Substitutions in an antibody against a bacterial Lcl C-terminal domain-containing protein

The antibody covered a patch of strands and loops on a bacterial Lcl C-terminal domain-containing protein, a surface rich in tryptophan and tyrosine with several charged residues alongside. Every structure and outcome here was computed, and none was measured.

Target sequence: MSQPKYIKIGADGAHLPDDATEWVAVHLPEHGLTFSATSVVDEDVPHADCEAACKALTLTGHSDWDLPTIDELQLLIDRSRYNPAIDTDFFRDIQSDWYWSKTPAAWSSSAAWLVGFYIGSVSYYRRHGGGFALAVRRSGQ

Starting antibody variable domains: VH: EVQLVESGGGLVQPGGSLRLSCAASGFTFSRYSMSWVRQAPGKGPEWVANIWFYDDITHYVDSVKGRFTISRDNAKNSLYLQMNSLRAEDTAVYYCARANSPGGEFDYWGQGTLVTVSS VL: DIQMTQSPSSLSASVGDRVTVTCRASEFISKRLNWYQQKPGKAPKVLIYAAEYLESGVPSRFSGSGSGTDFTLTISSLQPEDFATYYCQQHKLSPVTFGQGTKLEIK

Computed backbone of the complex, before any changes:
């Protein structure tokens, strides 16, 4: 077993054991990605507000957080679960609802892709519609 | 330029069957979830069924489950509703509607096709 | 199922009037609410999505507000073409559901 799927990350950026009770982010070592452990917005809000919340976030001593692409966000879907379809041992207070990606819908300039964590659905929504957000940080190359 | 044109409505006896079609044009049909919405005379609209664009997942209102089947053919830009075991309460104008969200934010509607279920 | 209740069921008004229509959801739907206008013999036409955003081509005299369970459609200065039936519709949960309608008639 060379790498776990998920690593809990403490507020100071420390890698924590799986049984840690306090963490703020989740690292995916295979992909070089770190996600916030919880939504960066408290309610479902328009896409622009989710982008702004990610850009304003300072977490783990870093401020280079962004809204994930649809491909990045899909990595978190766990269809062996439902309500929510995500590993709740690592992601906290996740709503069984729609989460924004930064990826625009190619056929509609007013829409972006999103993931629904009720059953692990992938869809699109107009940017004025409400959605939640997990922020992502990409490790250097 | 978005157009949705329903067909296949008509008069049918209780217990009968009918197949509705919706021809879509003016947009990339395969990228949109689609729904059937019906409106009985003097009543408000009632959502009947939807089919998602991504996984072809279907949902139905409880009153039609087991009797109606929604389907799509993306090669023909067409949406279908197979209606079996029809009842008088299924009498309505049936609209084809394009969804702008997976839950049913209907931005374009056809002009509808009338289904009358009567002895 | 989420029940949508509109008030009033019907309303008489004159050209130039300010008109409000309310819609109440039986449970929390955040801002996942649309408003539709329907004229006799025609399909519904979307006016407002996400509770407050105008659909393209809808006149600015229409506005929507609300979140959670209580929603309002307002027409700031009624025009002759606005006499129609108005429906709210939630899309938070399946099945999506419509209000019973508010018929707006000329006085």
């Amino acid at each position: 077993m060379s790498q776990p799927k998920y690593i809990k990350i403490g507020a100071d950026g420390a890698h924590l054991p799986d049984d840690a009770t306090e963490w703020v982010a989740v690292h995916l070592p295979e992909h070089g990605l770190t996600f916030s452990a919880t939504s960066v917005v408290d309610e479902d809000v328009p896409h622009a507000d989710c982008e702004a919340a990610c850009k304003a976030l300072t977490l783990t001593g870093h401020s280079d957080w962004d809204l994930p692409t649809i491909d990045e966000l899909q990595l978190l879907i766990d269809r062996s679960r439902y309500n929510p379809a995500i590993d709740t041992d690592f992601f906290r207070d996740i709503q069984s609802d729609w989460y924004w990606s930064k990826t625009p819908a190619a056929w509609s300039s007013s829409a972006a892709w999103l993931v629904g964590f009720y059953i692990g659905s992938v869809s699109y929504y107009r940017r004025h519609g409400g959605g939640f957000a997990l922020a992502v940080r990409r490790s250097g190359q | 330029e978005v157009q949705l044109v329903e067909s296949g409505g008509g008069l049918v006896q209780p217990g009968g069957s009918l197949r509705l079609s919706c021809a879509a044009s003016g947009f990339t049909f395969s990228r949109y979830s689609m729904s059937w919405v019906r409106q009985a005379p003097g009543k408000g609209p009632e959502w009947v069924a939807n089919i998602w664009f991504y996984d072809d997942i279907t949902h139905y209102v409880d009153s039609v489950k087991g009797r109606f089947t929604i389907s799509r053919d993306n090669a023909k830009n067409s949406l279908y509703l197979q209606m079996n075991s029809l009842r008088a309460e299924d009498t309505a104008v049936y609209y084809c509607a394009r969804a702008n969200s997976p839950g049913g934010e209907f931005d374009y509607w056809g002009q509808g096709t009338l289904v009358t279920v009567s002895s | 199922d989420i029940q949508m209740t509109q008030s009033p069921s019907s309303l008489s008004a004159s050209v130039g009037d300010r008109v409000t229509v309310t819609c109440r959801a039986s449970e929390f739907i955040s801002k996942r609410l649309n408003w539709y206008q329907q004229k006799p013999g025609k399909a519904p036409k979307v006016l407002i999505y996400a509770a407050e955003y105008l659909e393209s081509g809808v006149p600015s005299r229409f506005s929507g507000s609300g979140s959670g369970t209580d929603f309002t459609l307002t027409i700031s200065s009624l025009q002759p073409e606005d006499f129609a039936t108005y429906y709210c519709q939630q899309h938070k949960l399946s099945p999506v559901t419509f209000g019973q309608g508010t018929k707006l008639e000329i006085k």

Heavy-chain residues carry the prefix H:, light-chain residues L:, and target residues none. Numbering is sequential along each chain.

Round 1 put tyrosine in place of H:Ser101, in the third heavy-chain loop: predicted binding was flat against the starting design. Serine had rested against Tyr125. Tyrosine kept that contact and both touched and hydrogen-bonded to Trp98, but the light chain lost contacts with Gly130 and Tyr125, perhaps cancelling the benefit. Serine stayed.

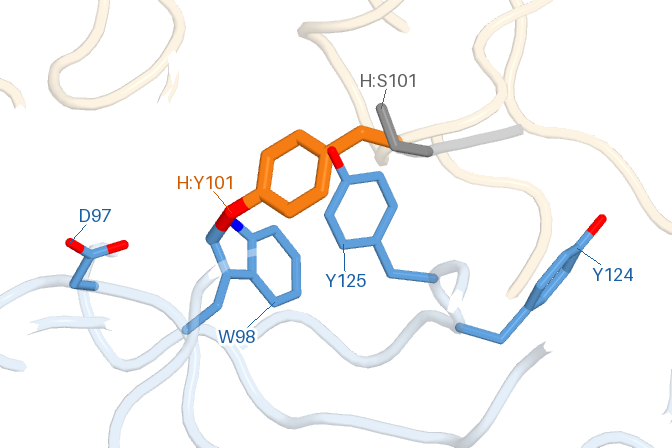
Tyrosine (orange) in place of H:Ser101 (gray), with target residues Trp98 and Tyr125 in blue. Dashes in these pictures mark polar contacts in a single prediction; the discussion ignores those that don't recur across predictions.

In round 2, binding with glutamine in place of H:Asn100 was predicted to be preserved. Both amides lay against Arg126, so the extra length apparently offered little, despite new hydrogen bonds elsewhere. The starting design was retained.

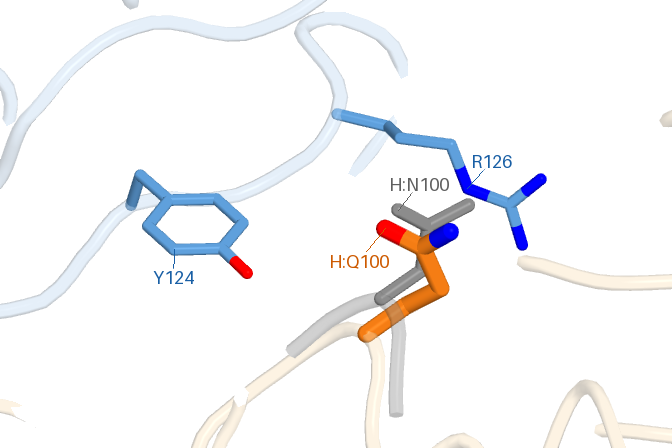
Glutamine in place of H:Asn100, with target Tyr124 and Arg126.

As a result of tyrosine in place of H:Gly103 in round 3, predicted affinity rose. Glycine had made no steady contact, whereas the new ring settled against Trp98, plausibly covering exposed aromatic surface. The backbones of H:Arg31 and H:Ser33 gained hydrogen bonds to Trp107 and Tyr124, respectively, although L:Lys92 lost its salt bridge to Asp97. This became the best design so far.

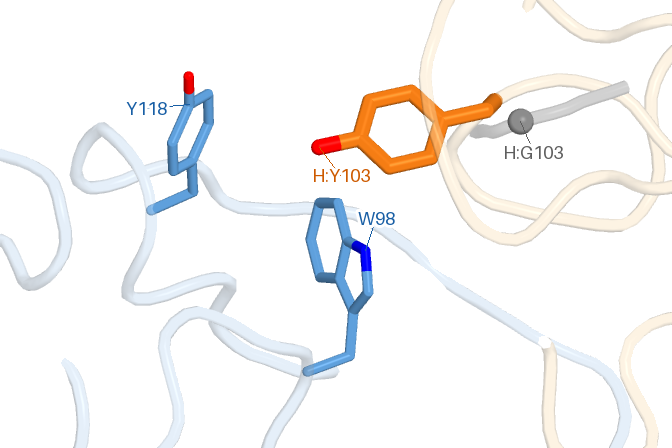
Tyrosine in place of H:Gly103, with target Trp98 and Tyr118.

With aspartate in place of H:Ser33 and lysine in place of L:Leu93 in round 4, the modelled antibody appeared to bind more tightly. Aspartate, in the first heavy-chain loop, kept the backbone bond to Tyr124, leaned against that residue and added a hydrogen bond to Ser123, whose hydroxyl suits a carboxylate. Neither residue at L:93 touched the target steadily, but neighbouring L:Lys92 regained Asp97. Either substitution could have helped, and both were carried forward.

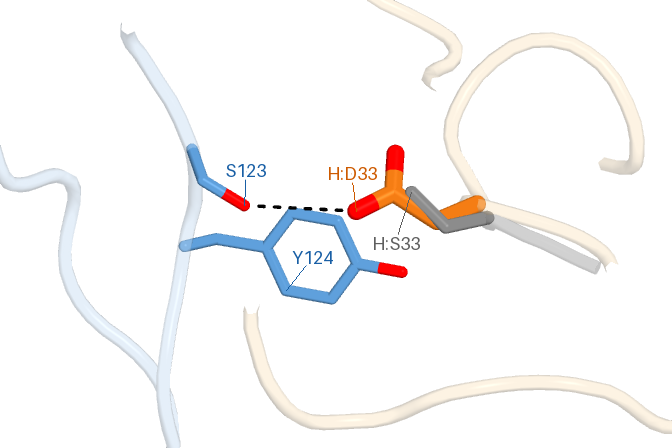
Aspartate in place of H:Ser33, with target Ser123 and Tyr124.

Round 5 tested serines in place of H:Phe53 and H:Tyr54, asparagine in place of L:Tyr49 and leucine in place of L:Tyr53. The predicted verdict was a large loss, and the set was dropped. The heavy-chain rings had covered Trp107, Trp113, Val122 and Tyr124, and the light-chain rings Arg126 and His128. The variant could not be placed reliably on the target. Removing so much aromatic surface was a likely cause, though no single ring could be blamed.

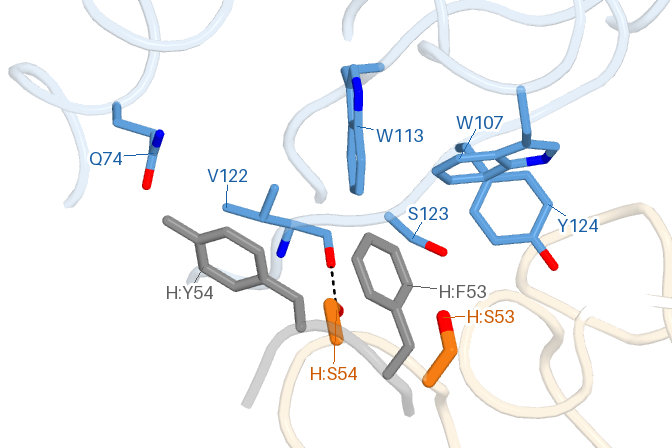
Serines in place of H:Phe53 and H:Tyr54, with target Gln74, Trp107, Trp113, Val122 and Tyr124.

The round 6 variant, with leucine in place of H:Pro102, was predicted to bind far worse. Proline had nestled against Trp98, Ser123 and Tyr125, while leucine reached only Trp98. The backbone bonds from H:Arg31 and H:Asp33 also disappeared. Proline's ring restricts the backbone, and it may have held a loop shape that let neighbouring residues seat properly. Proline was kept.

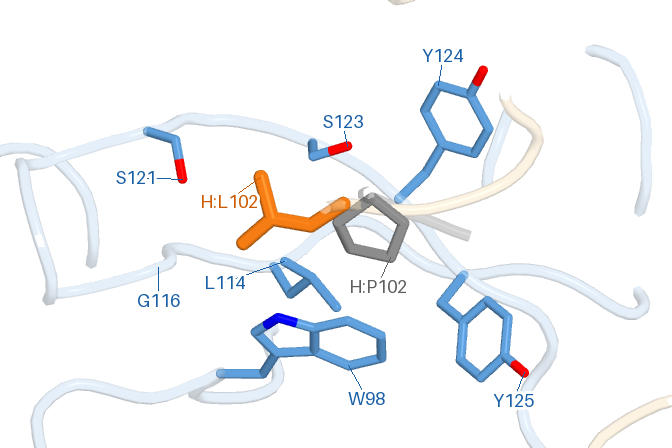
Leucine in place of H:Pro102, with target Trp98, Ser123 and Tyr125.

Round 7 put isoleucine in place of H:Arg31, methionines in place of H:Tyr103 and L:Arg32, and glutamine in place of L:Tyr49: predicted binding fell far below the best design so far. The replaced residues had touched Trp107, Trp98, Arg126 and His128, and L:Arg32 had formed salt bridges with Asp44 and Asp97, which uncharged methionine cannot make. No dependable bound arrangement emerged, leaving the cause uncertain. None was adopted.

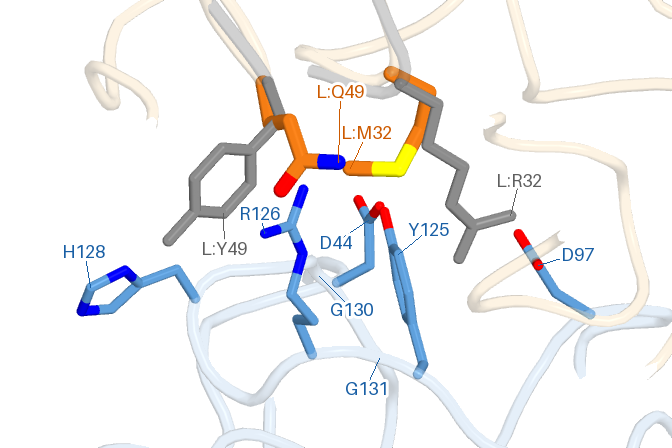
Methionine in place of L:Arg32 and glutamine in place of L:Tyr49, laid onto the earlier design's pose, with target Asp44, Asp97, Arg126 and His128.

Round 8 combined isoleucine in place of H:Tyr32, glutamate in place of H:Asp33, phenylalanine in place of H:Tyr54 and lysine in place of L:Arg32. Computed binding was severely impaired, and the variant was discarded. Lysine preserved the arginine's salt bridges, pointing suspicion toward the heavy chain. There, isoleucine lost Trp107, glutamate lost Ser123, and both only grazed Tyr124. Phenylalanine kept Val122 but lost Trp113 and, lacking a hydroxyl, the hydrogen bond to Gln74.

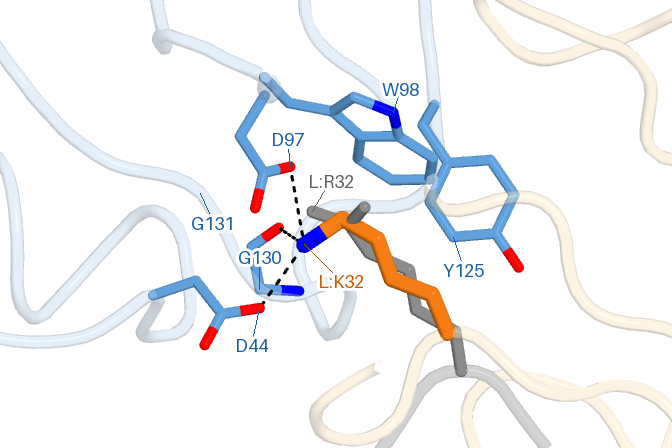
Lysine in place of L:Arg32, with target Asp44, Asp97 and Gly130.

Round 9 brought tyrosine in place of H:Trp52, glycine in place of H:Asp56, glutamine in place of H:Asn100 and leucine in place of L:Ser94. As a result, predicted affinity increased. Their own contacts did not explain this: tyrosine still met Trp98 and Ser121, glutamine still met Arg126, and the other two positions still had no steady partner. Nearby, however, H:Asp55 gained a salt bridge to Arg79, H:Ile57 reached Ile119, and L:Lys92 paired with Asp44. The second heavy-chain loop may have settled differently. All four entered the best design so far.

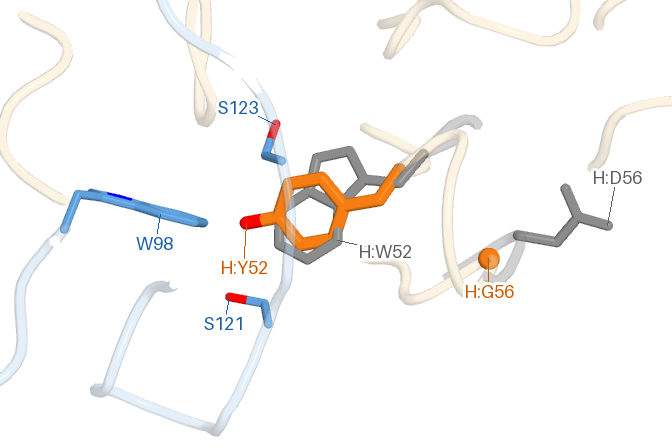
Tyrosine in place of H:Trp52 and glycine in place of H:Asp56, with target Trp98, Ser121 and Ser123.

In round 10, with glutamate in place of H:Asp55, phenylalanine in place of H:Ser101, leucine in place of H:Pro102 and arginine in place of L:Lys92, the modelled antibody appeared to bind much less tightly. Glutamate kept Arg79 and phenylalanine added Trp98 and Leu114, but arginine lost Asp44. Leucine again gave up Ser123 and Tyr125, and the first heavy-chain loop shed contacts. Given round 6, losing proline was the likeliest cause. The set was rejected.

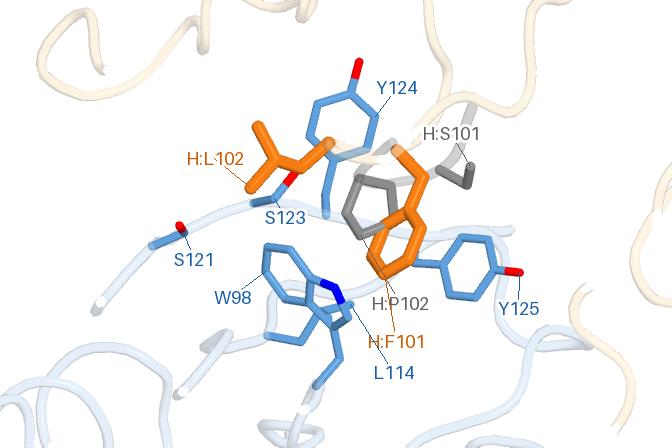
Leucine in place of H:Pro102 and phenylalanine in place of H:Ser101, with target Trp98, Leu114, Ser123 and Tyr125.

Round 11 tried histidine in place of H:Asp33, phenylalanine in place of H:Ile57, glycine in place of H:Ser101 and valine in place of L:Tyr49. The computed verdict was neutral, and nothing was carried forward. Histidine reproduced aspartate's hydrogen bonds to Ser123 and Tyr124, suggesting that fit and bonding mattered more there than negative charge. Phenylalanine added contact with Arg79 as H:Asp55 lost its salt bridge to it. Glycine only brushed the target, and valine lost His128 and scarcely reached Arg126. Gains may have masked losses.

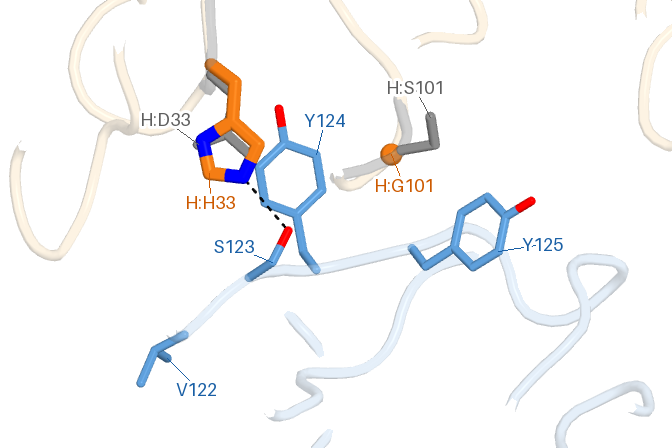
Histidine in place of H:Asp33 and glycine in place of H:Ser101, with target Ser123, Tyr124 and Tyr125.

The round 12 variant, with glutamine in place of L:Glu55, was expected to bind about equally well. In this second light-chain loop, a salt bridge to Arg126 became a hydrogen bond, while H:Gln100 gained a backbone bond to the same arginine. A neutral polar partner seemed sufficient, but glutamate stayed.

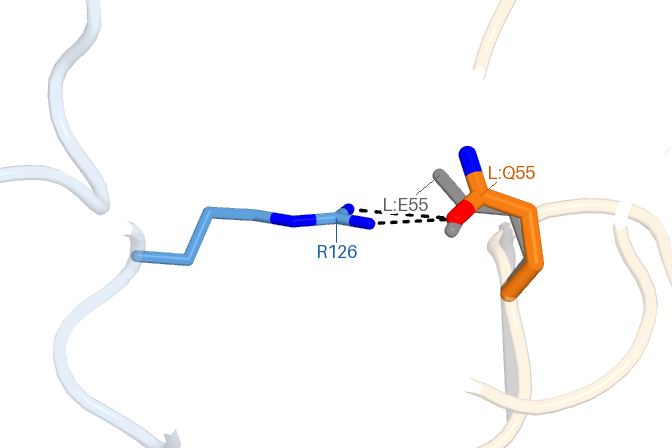
Glutamine in place of L:Glu55, with target Arg126.

Round 13 put methionine in place of H:Arg31 and asparagine in place of L:Arg32: predicted binding dropped steeply from the best design so far. Methionine maintained both the packing and the backbone bond with Trp107. Asparagine hydrogen-bonded to Asp44 and Tyr125 but forfeited the salt bridges to Asp44 and Asp97 and the bond to the Gly130 backbone. Losing the positive charge between two aspartates was the more plausible cause. Both arginines were retained.

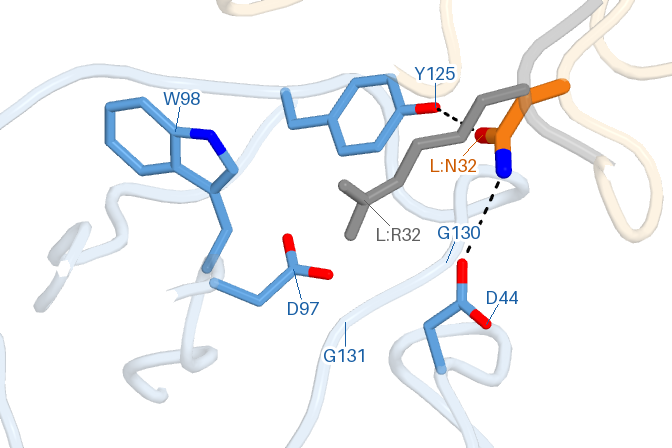
Asparagine in place of L:Arg32, with target Asp44, Asp97, Tyr125 and Gly130.

In round 14, binding with lysine in place of H:Arg31 was predicted to be preserved. Lysine lay against Trp107 and made the same backbone bond, as arginine and methionine had, suggesting that a long, flexible side chain sufficed for this contact. The substitution was not kept.

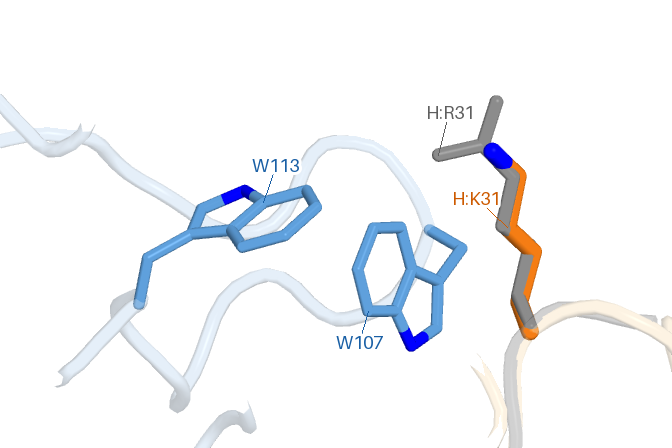
Lysine in place of H:Arg31, with target Trp107 and Trp113.

The best design overall came from round 9. It had a confidently modelled interface and was predicted to bind far better than the start. It carried H:Asp33, H:Tyr52, H:Gly56, H:Gln100, H:Tyr103, L:Lys93 and L:Leu94.

Final sequences: VH: EVQLVESGGGLVQPGGSLRLSCAASGFTFSRYDMSWVRQAPGKGPEWVANIYFYDGITHYVDSVKGRFTISRDNAKNSLYLQMNSLRAEDTAVYYCARAQSPYGEFDYWGQGTLVTVSS VL: DIQMTQSPSSLSASVGDRVTVTCRASEFISKRLNWYQQKPGKAPKVLIYAAEYLESGVPSRFSGSGSGTDFTLTISSLQPEDFATYYCQQHKKLPVTFGQGTKLEIK

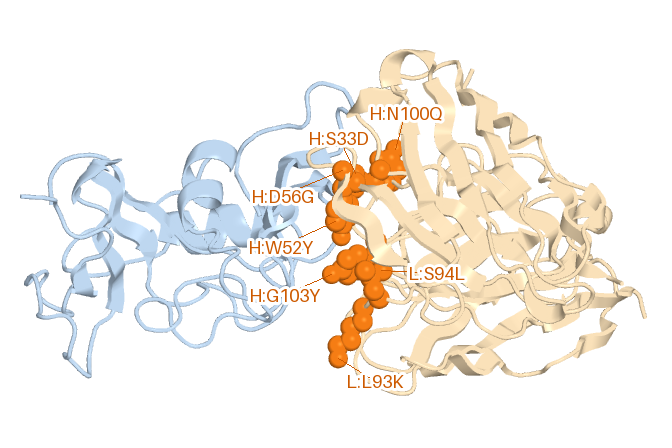
The final complex, with the target pale blue, the antibody pale orange and the side chains that differ from the start as orange spheres.

Against this target, the predictions favored covering the aromatic surface while preserving loop shape. The clearest evidence supported proline at H:102 and tyrosine at H:103, both against Trp98. Combined substitutions also supported aromatic rings at H:32 and H:52 through H:54, a well-fitting hydrogen-bond partner for Ser123 at H:33, such as aspartate or histidine, and a positive side chain at L:32 between Asp44 and Asp97. There was more freedom at H:31, H:100, H:101 and L:55. The changes to avoid were leucine at H:102 and, by inference from grouped substitutions, a neutral residue at L:32 or the removal of several interface rings at once.